# Side-chain chemistry at a nanobody interface with an HPt domain

The target, an HPt domain-containing protein from Pseudomonadaceae, presents a helical surface on which leucine, valine and methionine lie close to charged and polar side chains. A binder must cover the nonpolar groups without stripping the polar ones of hydrogen-bond partners. The nanobody variants below are ranked against this surface, each trial applying one or two swaps to the current lead. All structures and outcomes come from computation, and none is measured experimentally.

Target sequence: MNEIHLDRDVLSTLKEVMEDGYLELLDTFLNDSEARLRVLHEARDAERLSATAHSFKGSSSNMGAIRLAELCGELEQRAKQPSLGGIEKLVSEIDSEFAHVRNLCREERESFHC

Starting nanobody: ELQLVESGGGLVQAGGSLTVSCAASGFSLLLYGVGWSRQAPGKERELVAAIVVPDTTNYADTVKGRFTISRDNAKNTLYLQMNSLKPEDTAMYYCAATEDLFGPFRLEDVRYWGQGTQVTVSG

Here is the predicted structure of the unmutated complex.
């Protein structure tokens, strides 16, 4: 059930490779995601929406946030259309999905032995 | 918005050392595959060094043992320390980022490029 929100196999690989740097990676992803989500809410032009969605898709995919990456990909494509109607709903869906991802990352942080 | 800015290039004598830097803004380098490429006059751009998943570094054979790639996550800055420089190292050096942490760092996959910094090795 939680694998659509956060692929634990991807995180396990990152944890193994990064060792002590794993918590910094999680924190960096969450902070970067918050900043990008703020831009998605504030942006009013297609170019900024598409660029931000693209980079958010990339970072989400790298962290195993499969559904978040898919939603960001949809926003990227939607921002290329002549009209930006309905963008707010998609940004709201991204916001909701990131809330799931954030909670799962927090659980992962808590389970990581210091 | 999303930028990579190189600095630290210059003229140096053969056998000398130089460090070039790349400051990133608008995104965190830790979340990306990052690297340095170079392009000498009349040549194609070539990969010099890369970091994929923060502890894995790769180097071109021509620079192994002489060049060291590193990253300062707090400053969001990528470095290339170049020692034992040769005239053949003369090139424009470019900072690069890809969106793929796990795959090999390949130039065709680069999403973000800097403007470049010139390194000239005389002698």
């Amino acid at each position: 059930m939680n694998e659509i929100h956060l692929d634990r196999d991807v995180l396990s690989t990152l944890k193994e490779v990064m060792e002590d740097g794993y918590l910094e990676l999680l924190d960096t992803f969450l902070n970067d995601s918050e900043a990008r989500l703020r831009v998605l809410h504030e942006a009013r032009d297609a170019e900024r929406l598409s660029a931000t969605a693209h980079s958010f898709k990339g970072s989400s995919s790298n962290m195993g946030a499969i559904r978040l990456a898919e939603l960001c990909g949809e926003l990227e494509q939607r921002a290329k259309q002549p009209s930006l109607g309905g963008i707010e709903k998609l940004v709201s869906e991204i916001d909701s999905e990131f809330a799931h991802v954030r909670n799962l990352c927090r659980e992962e942080r808590e389970s990581f032995h210091c | 918005e999303l930028q990579l800015v190189e600095s630290g290039g210059g003229l140096v004598q053969a056998g000398g050392s130089l460090t070039v830097s790349c400051a990133a803004s608008g995104f965190s380098l830790l979340l990306y595959g990052v690297g340095w490429s170079r392009q000498a006059p009349g040549k194609e751009r070539e990969l010099v060094a890369a970091i994929v998943v923060p502890d894995t570094t790769n180097y071109a054979d021509t620079v192994k043992g002489r060049f060291t790639i590193s990253r300062d996550n707090a400053k969001n800055t990528l470095y290339l320390q170049m020692n034992s420089l040769k005239p053949e190292d003369t090139a424009m050096y470019y900072c690069a980022a890809t969106e793929d942490l796990f795959g090999p760092f390949r130039l065709e996959d680069v999403r973000y490029w800097g403007q470049g910094t010139q390194v000239t090795v005389s002698g």

Numbering is sequential along each chain and follows no antibody scheme. Swapped residues always belong to the nanobody, whose binding loops are CDR1, CDR2 and CDR3.

## The CDR3 contacts

Trial 1 swaps Phe102 to His in CDR3, where the phenyl ring rests against target Val10 and Leu14. The variant is predicted to bind on par with the start, which remains the current lead. Histidine keeps Leu14 and trades Val10 for contact with target Asn62, including a hydrogen bond to its backbone. The polar gain may offset the nonpolar loss.

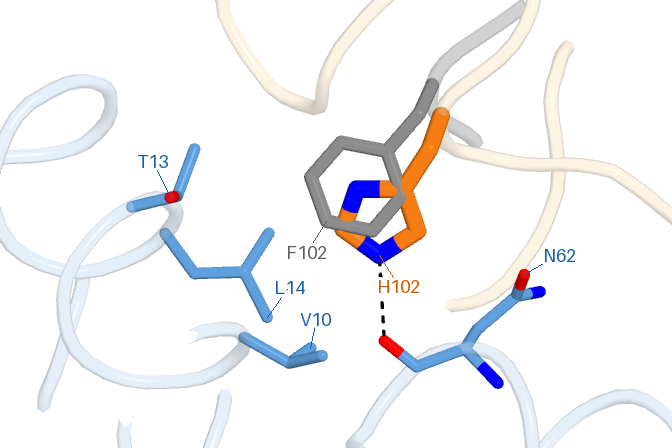
Phe102 to His, with the old side chain gray, the new one orange, and target Val10, Thr13, Leu14 and Asn62 blue. Throughout, dashed lines are the polar contacts of just the one model drawn; some don't hold up in repeat predictions, and the text doesn't count them.

Trial 2 swaps Arg111 to Tyr, replacing a CDR3 residue that both touches and hydrogen-bonds to target His54. In predicted binding, this is an improvement, and it is carried forward. Tyrosine lies against His54 without the hydrogen bond, suggesting that a ring suits this histidine better than a flexible, charged chain.

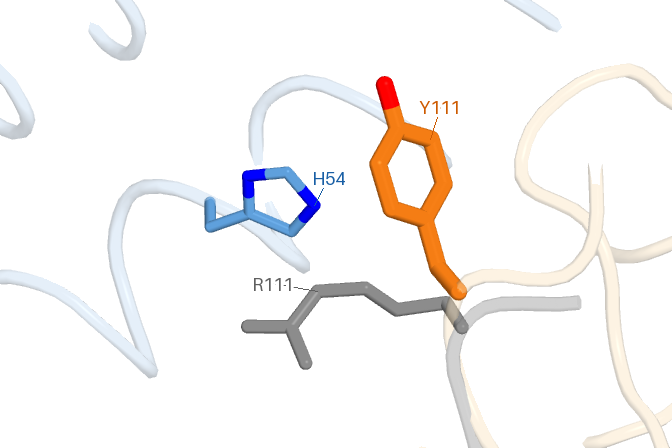
Arg111 to Tyr beside target His54.

Trial 3 combines Leu101 to Met with Phe102 to Trp. In the current lead both residues touch target Asn62, and the phenylalanine also covers Val10 and Leu14. Predicted binding goes up sharply, and both swaps are retained. Methionine adds target Leu14, while tryptophan adds Thr13 and a hydrogen bond to the Asn62 backbone. An indole offers both a broad surface and a donor, although this trial cannot divide the credit.

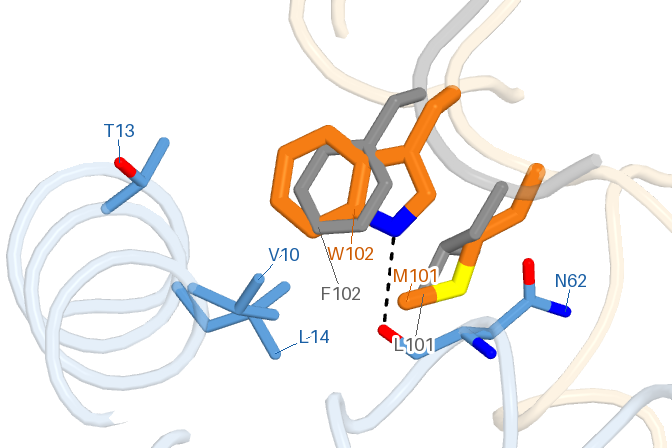
Leu101 to Met and Phe102 to Trp with target Val10, Thr13, Leu14 and Asn62.

## CDR1, CDR2 and the adjoining nonpolar patch

Trial 4 pairs Ser28 to Gly in CDR1 with Val53 to Trp in CDR2. The serine hydrogen-bonds to target Asp32 through both side chain and backbone, and the valine grazes target Leu14 and Val17. The variant is dropped, as it is predicted to bind worse. Tryptophan reaches target Val17 and Met18, but glycine keeps only the backbone bond. Either the missing hydroxyl or the added bulk could be responsible.

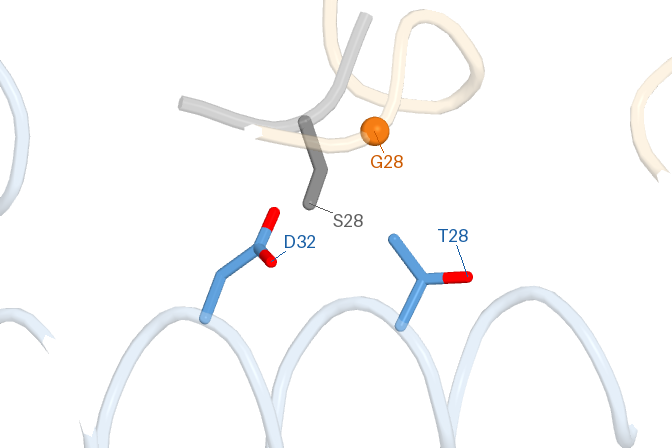
Ser28 to Gly near target Thr28 and Asp32.

Trial 5 swaps Pro54 to Gly, at a CDR2 position with no persistent target contact. The variant is expected to bind more strongly and becomes the current lead. Glycine only brushes target Val17 and Met18, so contacts explain little. Removing the proline ring may let the loop settle more comfortably.

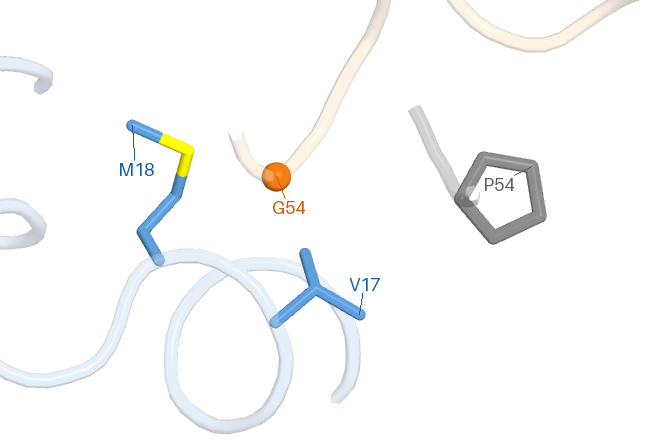
Pro54 to Gly near target Val17 and Met18, with the old binder superimposed on the new pose.

Trial 6 joins Ser28 to Tyr with Trp102 to Leu, altering the partner of target Asp32 and the ring that spans target Val10, Thr13, Leu14 and Asn62. In modelled binding, this is a large step backward. Tyrosine touches target Thr28 and Asp32 without either of serine's hydrogen bonds, and leucine retains only Leu14. Both losses plausibly contribute.

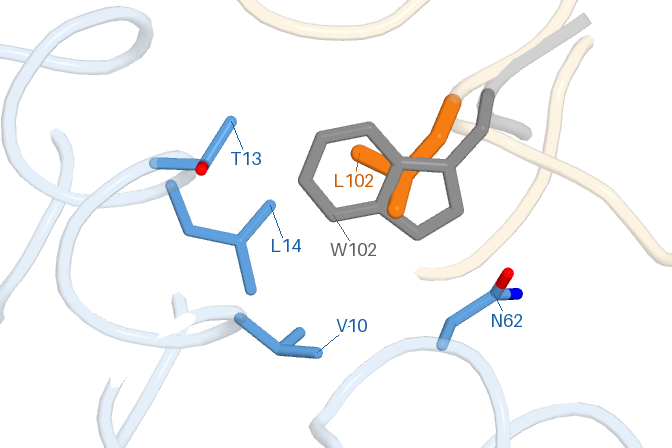
Trp102 to Leu with target Val10, Thr13, Leu14 and Asn62.

## CDR1 and the polar helical surface

Trial 7 combines Tyr32 to Arg in CDR1 with Tyr111 to Ser. The first tyrosine hydrogen-bonds to the backbone of target Ser55, and the second leans on target His54. Predicted binding stays about the same, and neither swap is kept. Serine loses His54, whereas arginine preserves the Ser55 bond, touches target Gly58 and bonds to Ser59. A gain at one position may cancel a loss at the other.

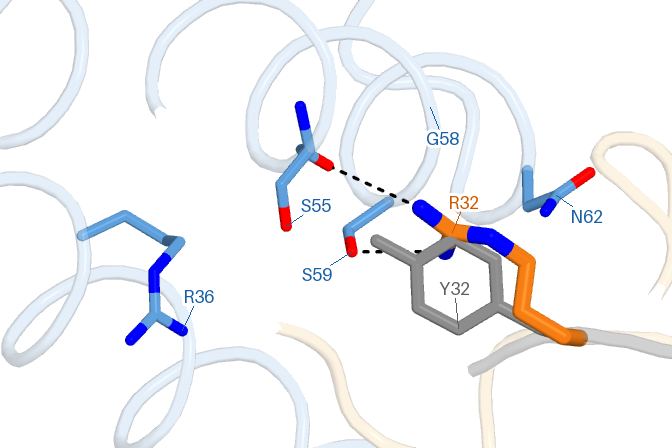
Tyr32 to Arg among target Arg36, Ser55, Gly58, Ser59 and Asn62.

Trial 8 swaps Gly26 to Gln and Ser28 to Tyr in CDR1. The glycine backbone hydrogen-bonds to target Arg36, and the serine bonds to target Asp32. This variant is set aside, with far weaker predicted binding. Glutamine finds no stable partner, and tyrosine again meets target Thr28 and Asp32 without hydrogen bonds. Extra bulk appears to be a poor substitute for these polar anchors.

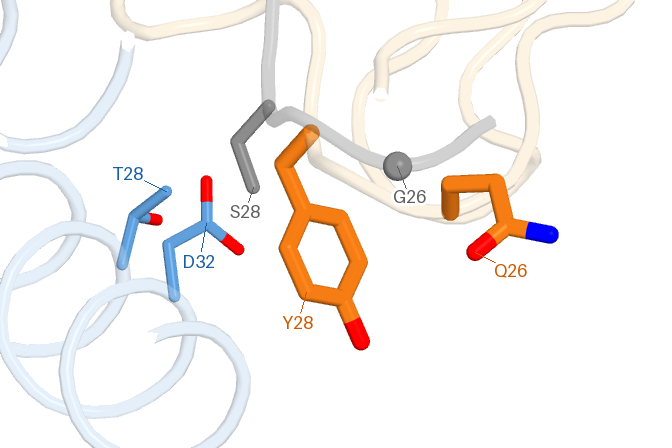
Gly26 to Gln and Ser28 to Tyr with target Thr28 and Asp32.

Trial 9 swaps Leu30 to Ile, where CDR1 sits against target Glu24, Leu25 and Thr28. The variant is predicted to bind more weakly than the current lead. Isoleucine exchanges Glu24 for target Met18, and the nanobody's Asn73 loses its hydrogen bond to Glu24. Since the two side chains are isomers, the likely cause is shape, with branching nearer the backbone shifting the fit.

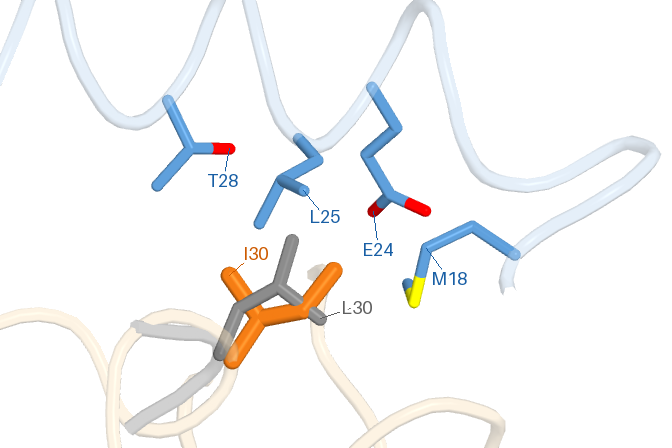
Leu30 to Ile among target Met18, Glu24, Leu25 and Thr28.

Trial 10 pairs Phe27 to Val with Leu31 to Thr, both in CDR1. The phenylalanine skims target Asp32 and Arg36, while the leucine nestles among target Thr28, Phe29, Asp32 and Ser59. For predicted binding, the pair is a step backward. Valine touches Asp32, but threonine keeps only Thr28 and the backbone bond to target Asn62. A short polar side chain probably underfills this space, though neither swap is tested alone.

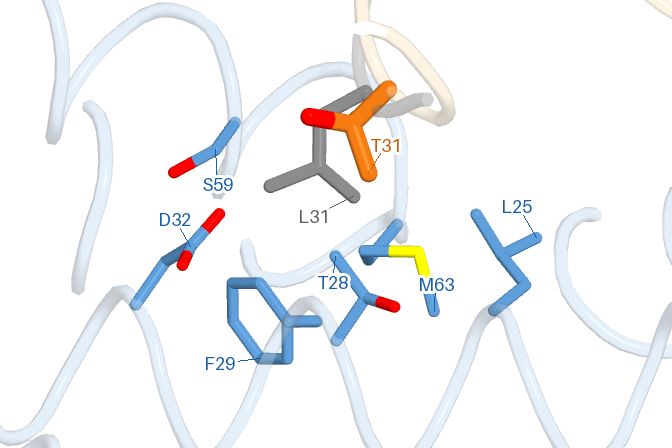
Leu31 to Thr with target Leu25, Thr28, Phe29, Asp32, Ser59 and Met63.

## CDR3 and the edge of CDR2

Trial 11 combines Met101 to Ser with Tyr111 to Arg, replacing residues that rest on target Asn62 and His54, respectively. Computed binding goes down steeply. Serine holds the backbone hydrogen bond to Asn62 but no longer packs against it, while arginine still touches His54. The loss of methionine's bulk and of tyrosine's ring may both matter.

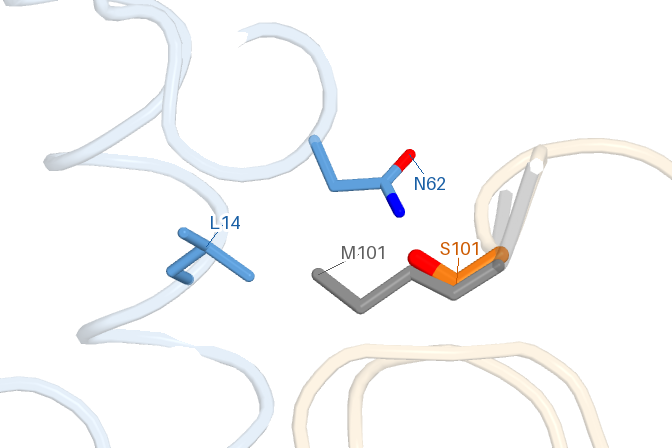
Met101 to Ser near target Leu14 and Asn62.

Trial 12 swaps Gly54 to Ile, where the glycine lightly contacts target Val17 and Met18. The variant is discarded for weaker predicted binding. Despite its size, isoleucine makes no lasting target contact. With both proline and isoleucine ranking below glycine, backbone freedom seems more useful here than nonpolar surface.

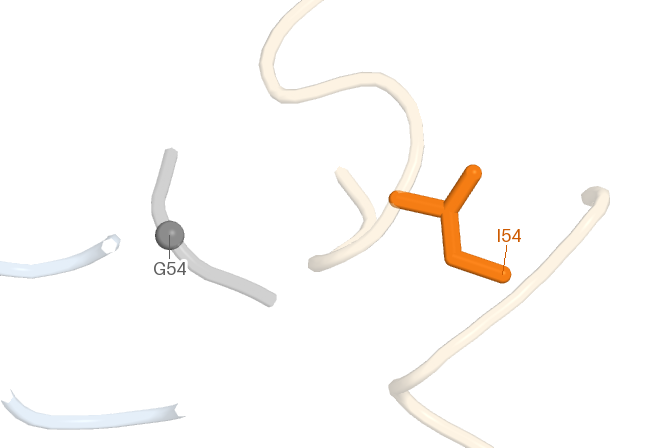
Gly54 to Ile, with the old binder superimposed on the new pose and no target residue near enough to draw.

Trial 13 swaps Tyr111 to Asp, changing the ring that lies on target His54. The variant is expected to bind more weakly than the current lead. Aspartate scarcely reaches the histidine. A carboxylate can pair with histidine in principle, but this one is probably too short to replace the ring's contact.

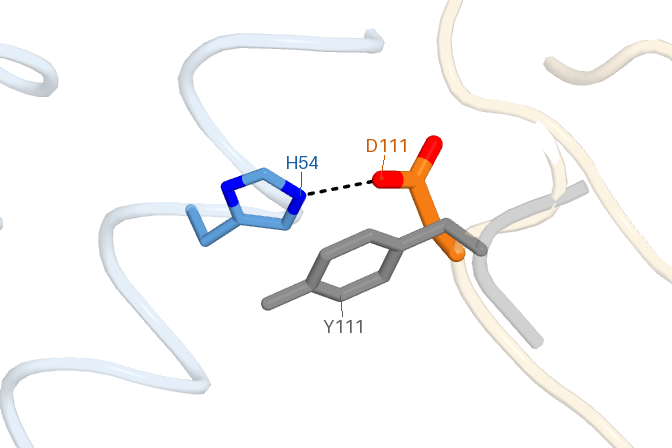
Tyr111 to Asp beside target His54.

Trial 14 swaps Trp102 to Gln, where the indole covers target Val10, Thr13, Leu14 and Asn62. In predicted binding, this is a large setback. Glutamine touches only Leu14 and, although it carries a donor, does not bond to the Asn62 backbone. This single swap shows the weight of position 102 in the model and suggests that a rigid ring both covers the patch and positions the donor.

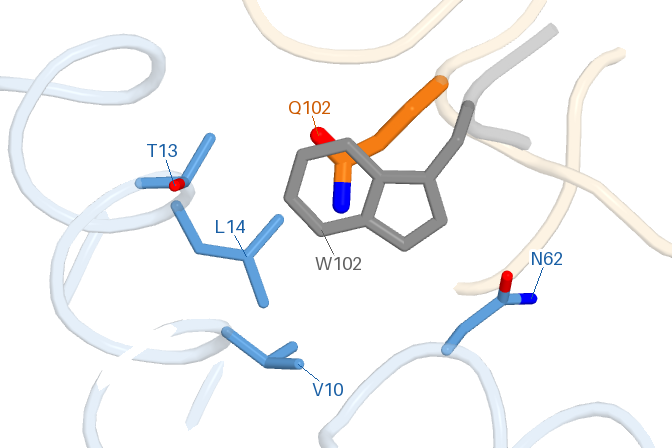
Trp102 to Gln with target Val10, Thr13, Leu14 and Asn62.

Trial 15 swaps Val110 to Ala, at a CDR3 position without a regular target partner. Modelled binding stays essentially level, and the current lead keeps its valine. Alanine makes no consistent contact either, so trimming this side chain presumably costs the interface little.

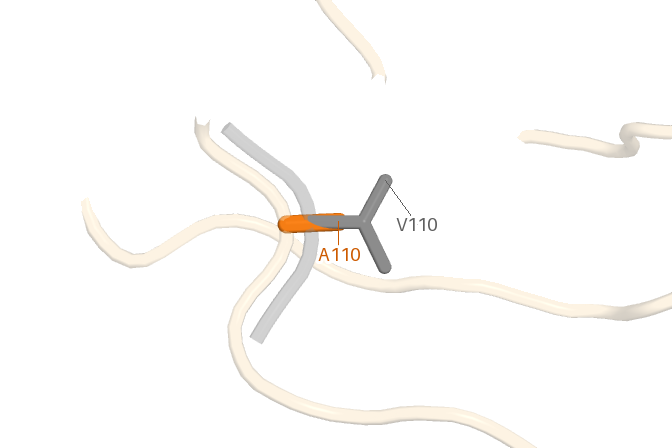
Val110 to Ala, with no target residue near enough to draw.

Trial 16 swaps Tyr111 to Arg alone, again replacing the partner of target His54. The variant is predicted to bind worse and is dropped. Here arginine has no stable contact, and CDR1 loses hydrogen bonds to target Arg36 and Ser55. The result agrees with trial 2, and the steeper fall in trial 11 implies that Met101 to Ser carries a cost of its own.

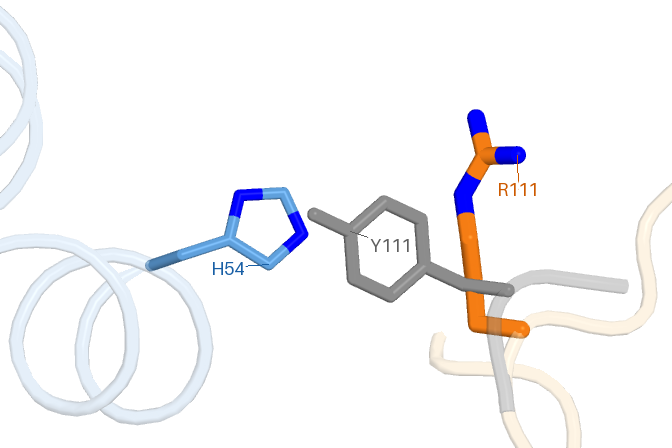
Tyr111 to Arg beside target His54.

## The rim around target Asp32 and Arg36

Trial 17 pairs Phe27 to Glu with Met101 to Ser. The phenylalanine lies at the fringe of target Asp32 and Arg36, and the methionine contacts and bonds through its backbone to target Asn62. The variant is expected to bind far more weakly. Glutamate forms a salt bridge with Arg36 and a hydrogen bond to target Ser55, but serine all but leaves Asn62, and other CDR1 hydrogen bonds disappear. The new charge pair apparently cannot repay these losses.

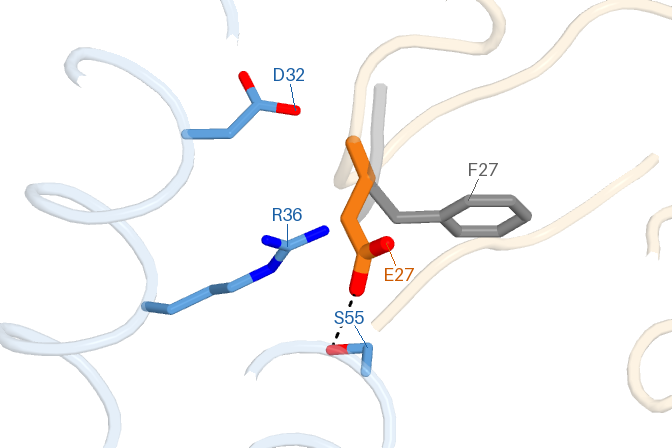
Phe27 to Glu with target Asp32, Arg36 and Ser55.

Trial 18 combines Phe27 to Gln with Tyr111 to Gln, replacing one ring near target Asp32 and Arg36 and another on target His54. In computed binding, this is a step down. The glutamines hydrogen-bond to Arg36 and His54, respectively, while the nanobody's Gly26 and Tyr32 lose their bonds to the target. Surface hydrogen bonds compete with water and may be worth less than the ring contact given up.

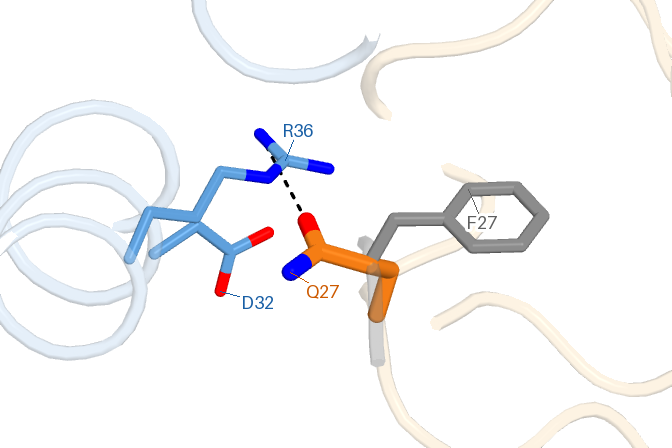
Phe27 to Gln near target Asp32 and Arg36.

Trial 19 swaps Phe27 to Tyr and Ser28 to His, changing the ring that skirts target Asp32 and Arg36 and the serine bonded to Asp32. Predicted binding goes up, and both swaps are kept. Tyrosine now lies against Asp32 and Arg36. Histidine reaches target Thr28 and preserves the backbone bond to Asp32, which tyrosine at position 28 does not. Closer packing with that anchor intact is a plausible explanation, but the two contributions cannot be separated.

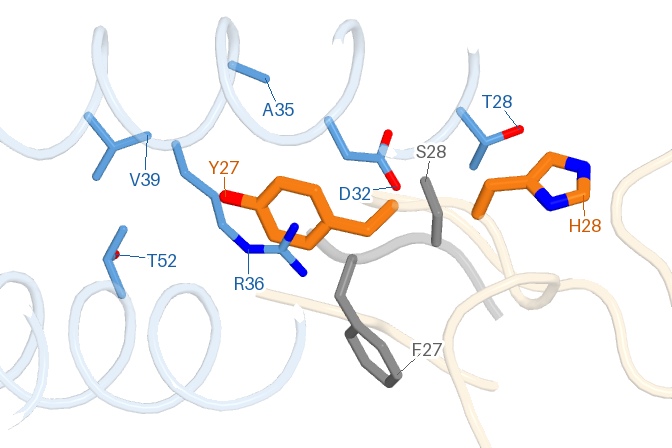
Phe27 to Tyr and Ser28 to His with target Thr28, Asp32, Ala35, Arg36, Val39 and Thr52.

## The interface as a whole

The best design overall is that of trial 19, which is predicted to bind far better than the start and has a confidently modelled interface. It carries Phe27 to Tyr, Ser28 to His, Pro54 to Gly, Leu101 to Met, Phe102 to Trp and Arg111 to Tyr.

Final nanobody: ELQLVESGGGLVQAGGSLTVSCAASGYHLLLYGVGWSRQAPGKERELVAAIVVGDTTNYADTVKGRFTISRDNAKNTLYLQMNSLKPEDTAMYYCAATEDMWGPFRLEDVYYWGQGTQVTVSG

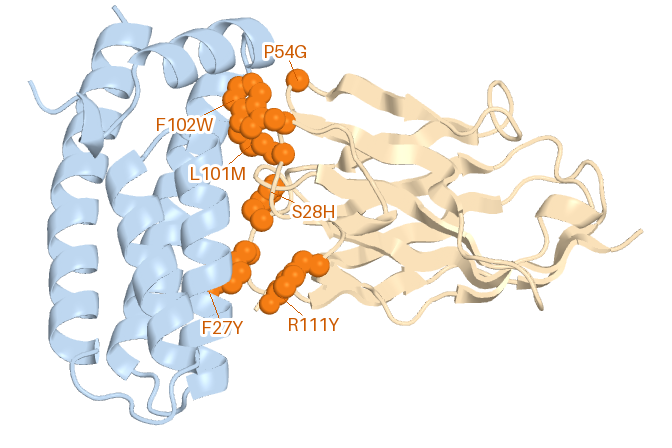
The final complex, with the target pale blue, the binder pale orange and side chains that differ from the start as orange spheres.

In CDR3, the predictions favor a large aromatic donor, Trp102, over target Thr13, Leu14 and Asn62, with the long nonpolar Met101 beside it. They also favor a ring, Tyr111, against target His54. In CDR1, they prefer leucines at 30 and 31 around target Leu25, Thr28 and Phe29, and the Tyr27 and His28 pair along target Thr28, Asp32 and Arg36. CDR2 fares best with glycine at 54, while position 110 in CDR3 accepts either valine or alanine.

The predictions disfavor serine at nanobody position 101, nonaromatic side chains at 102, isoleucine at 30, and proline or isoleucine at 54. Variants that lose the backbone bond from position 28 to target Asp32 also rank poorly, although each carries a second swap. Across the series, added hydrogen bonds or a salt bridge bring no net predicted gain when close packing elsewhere is given up.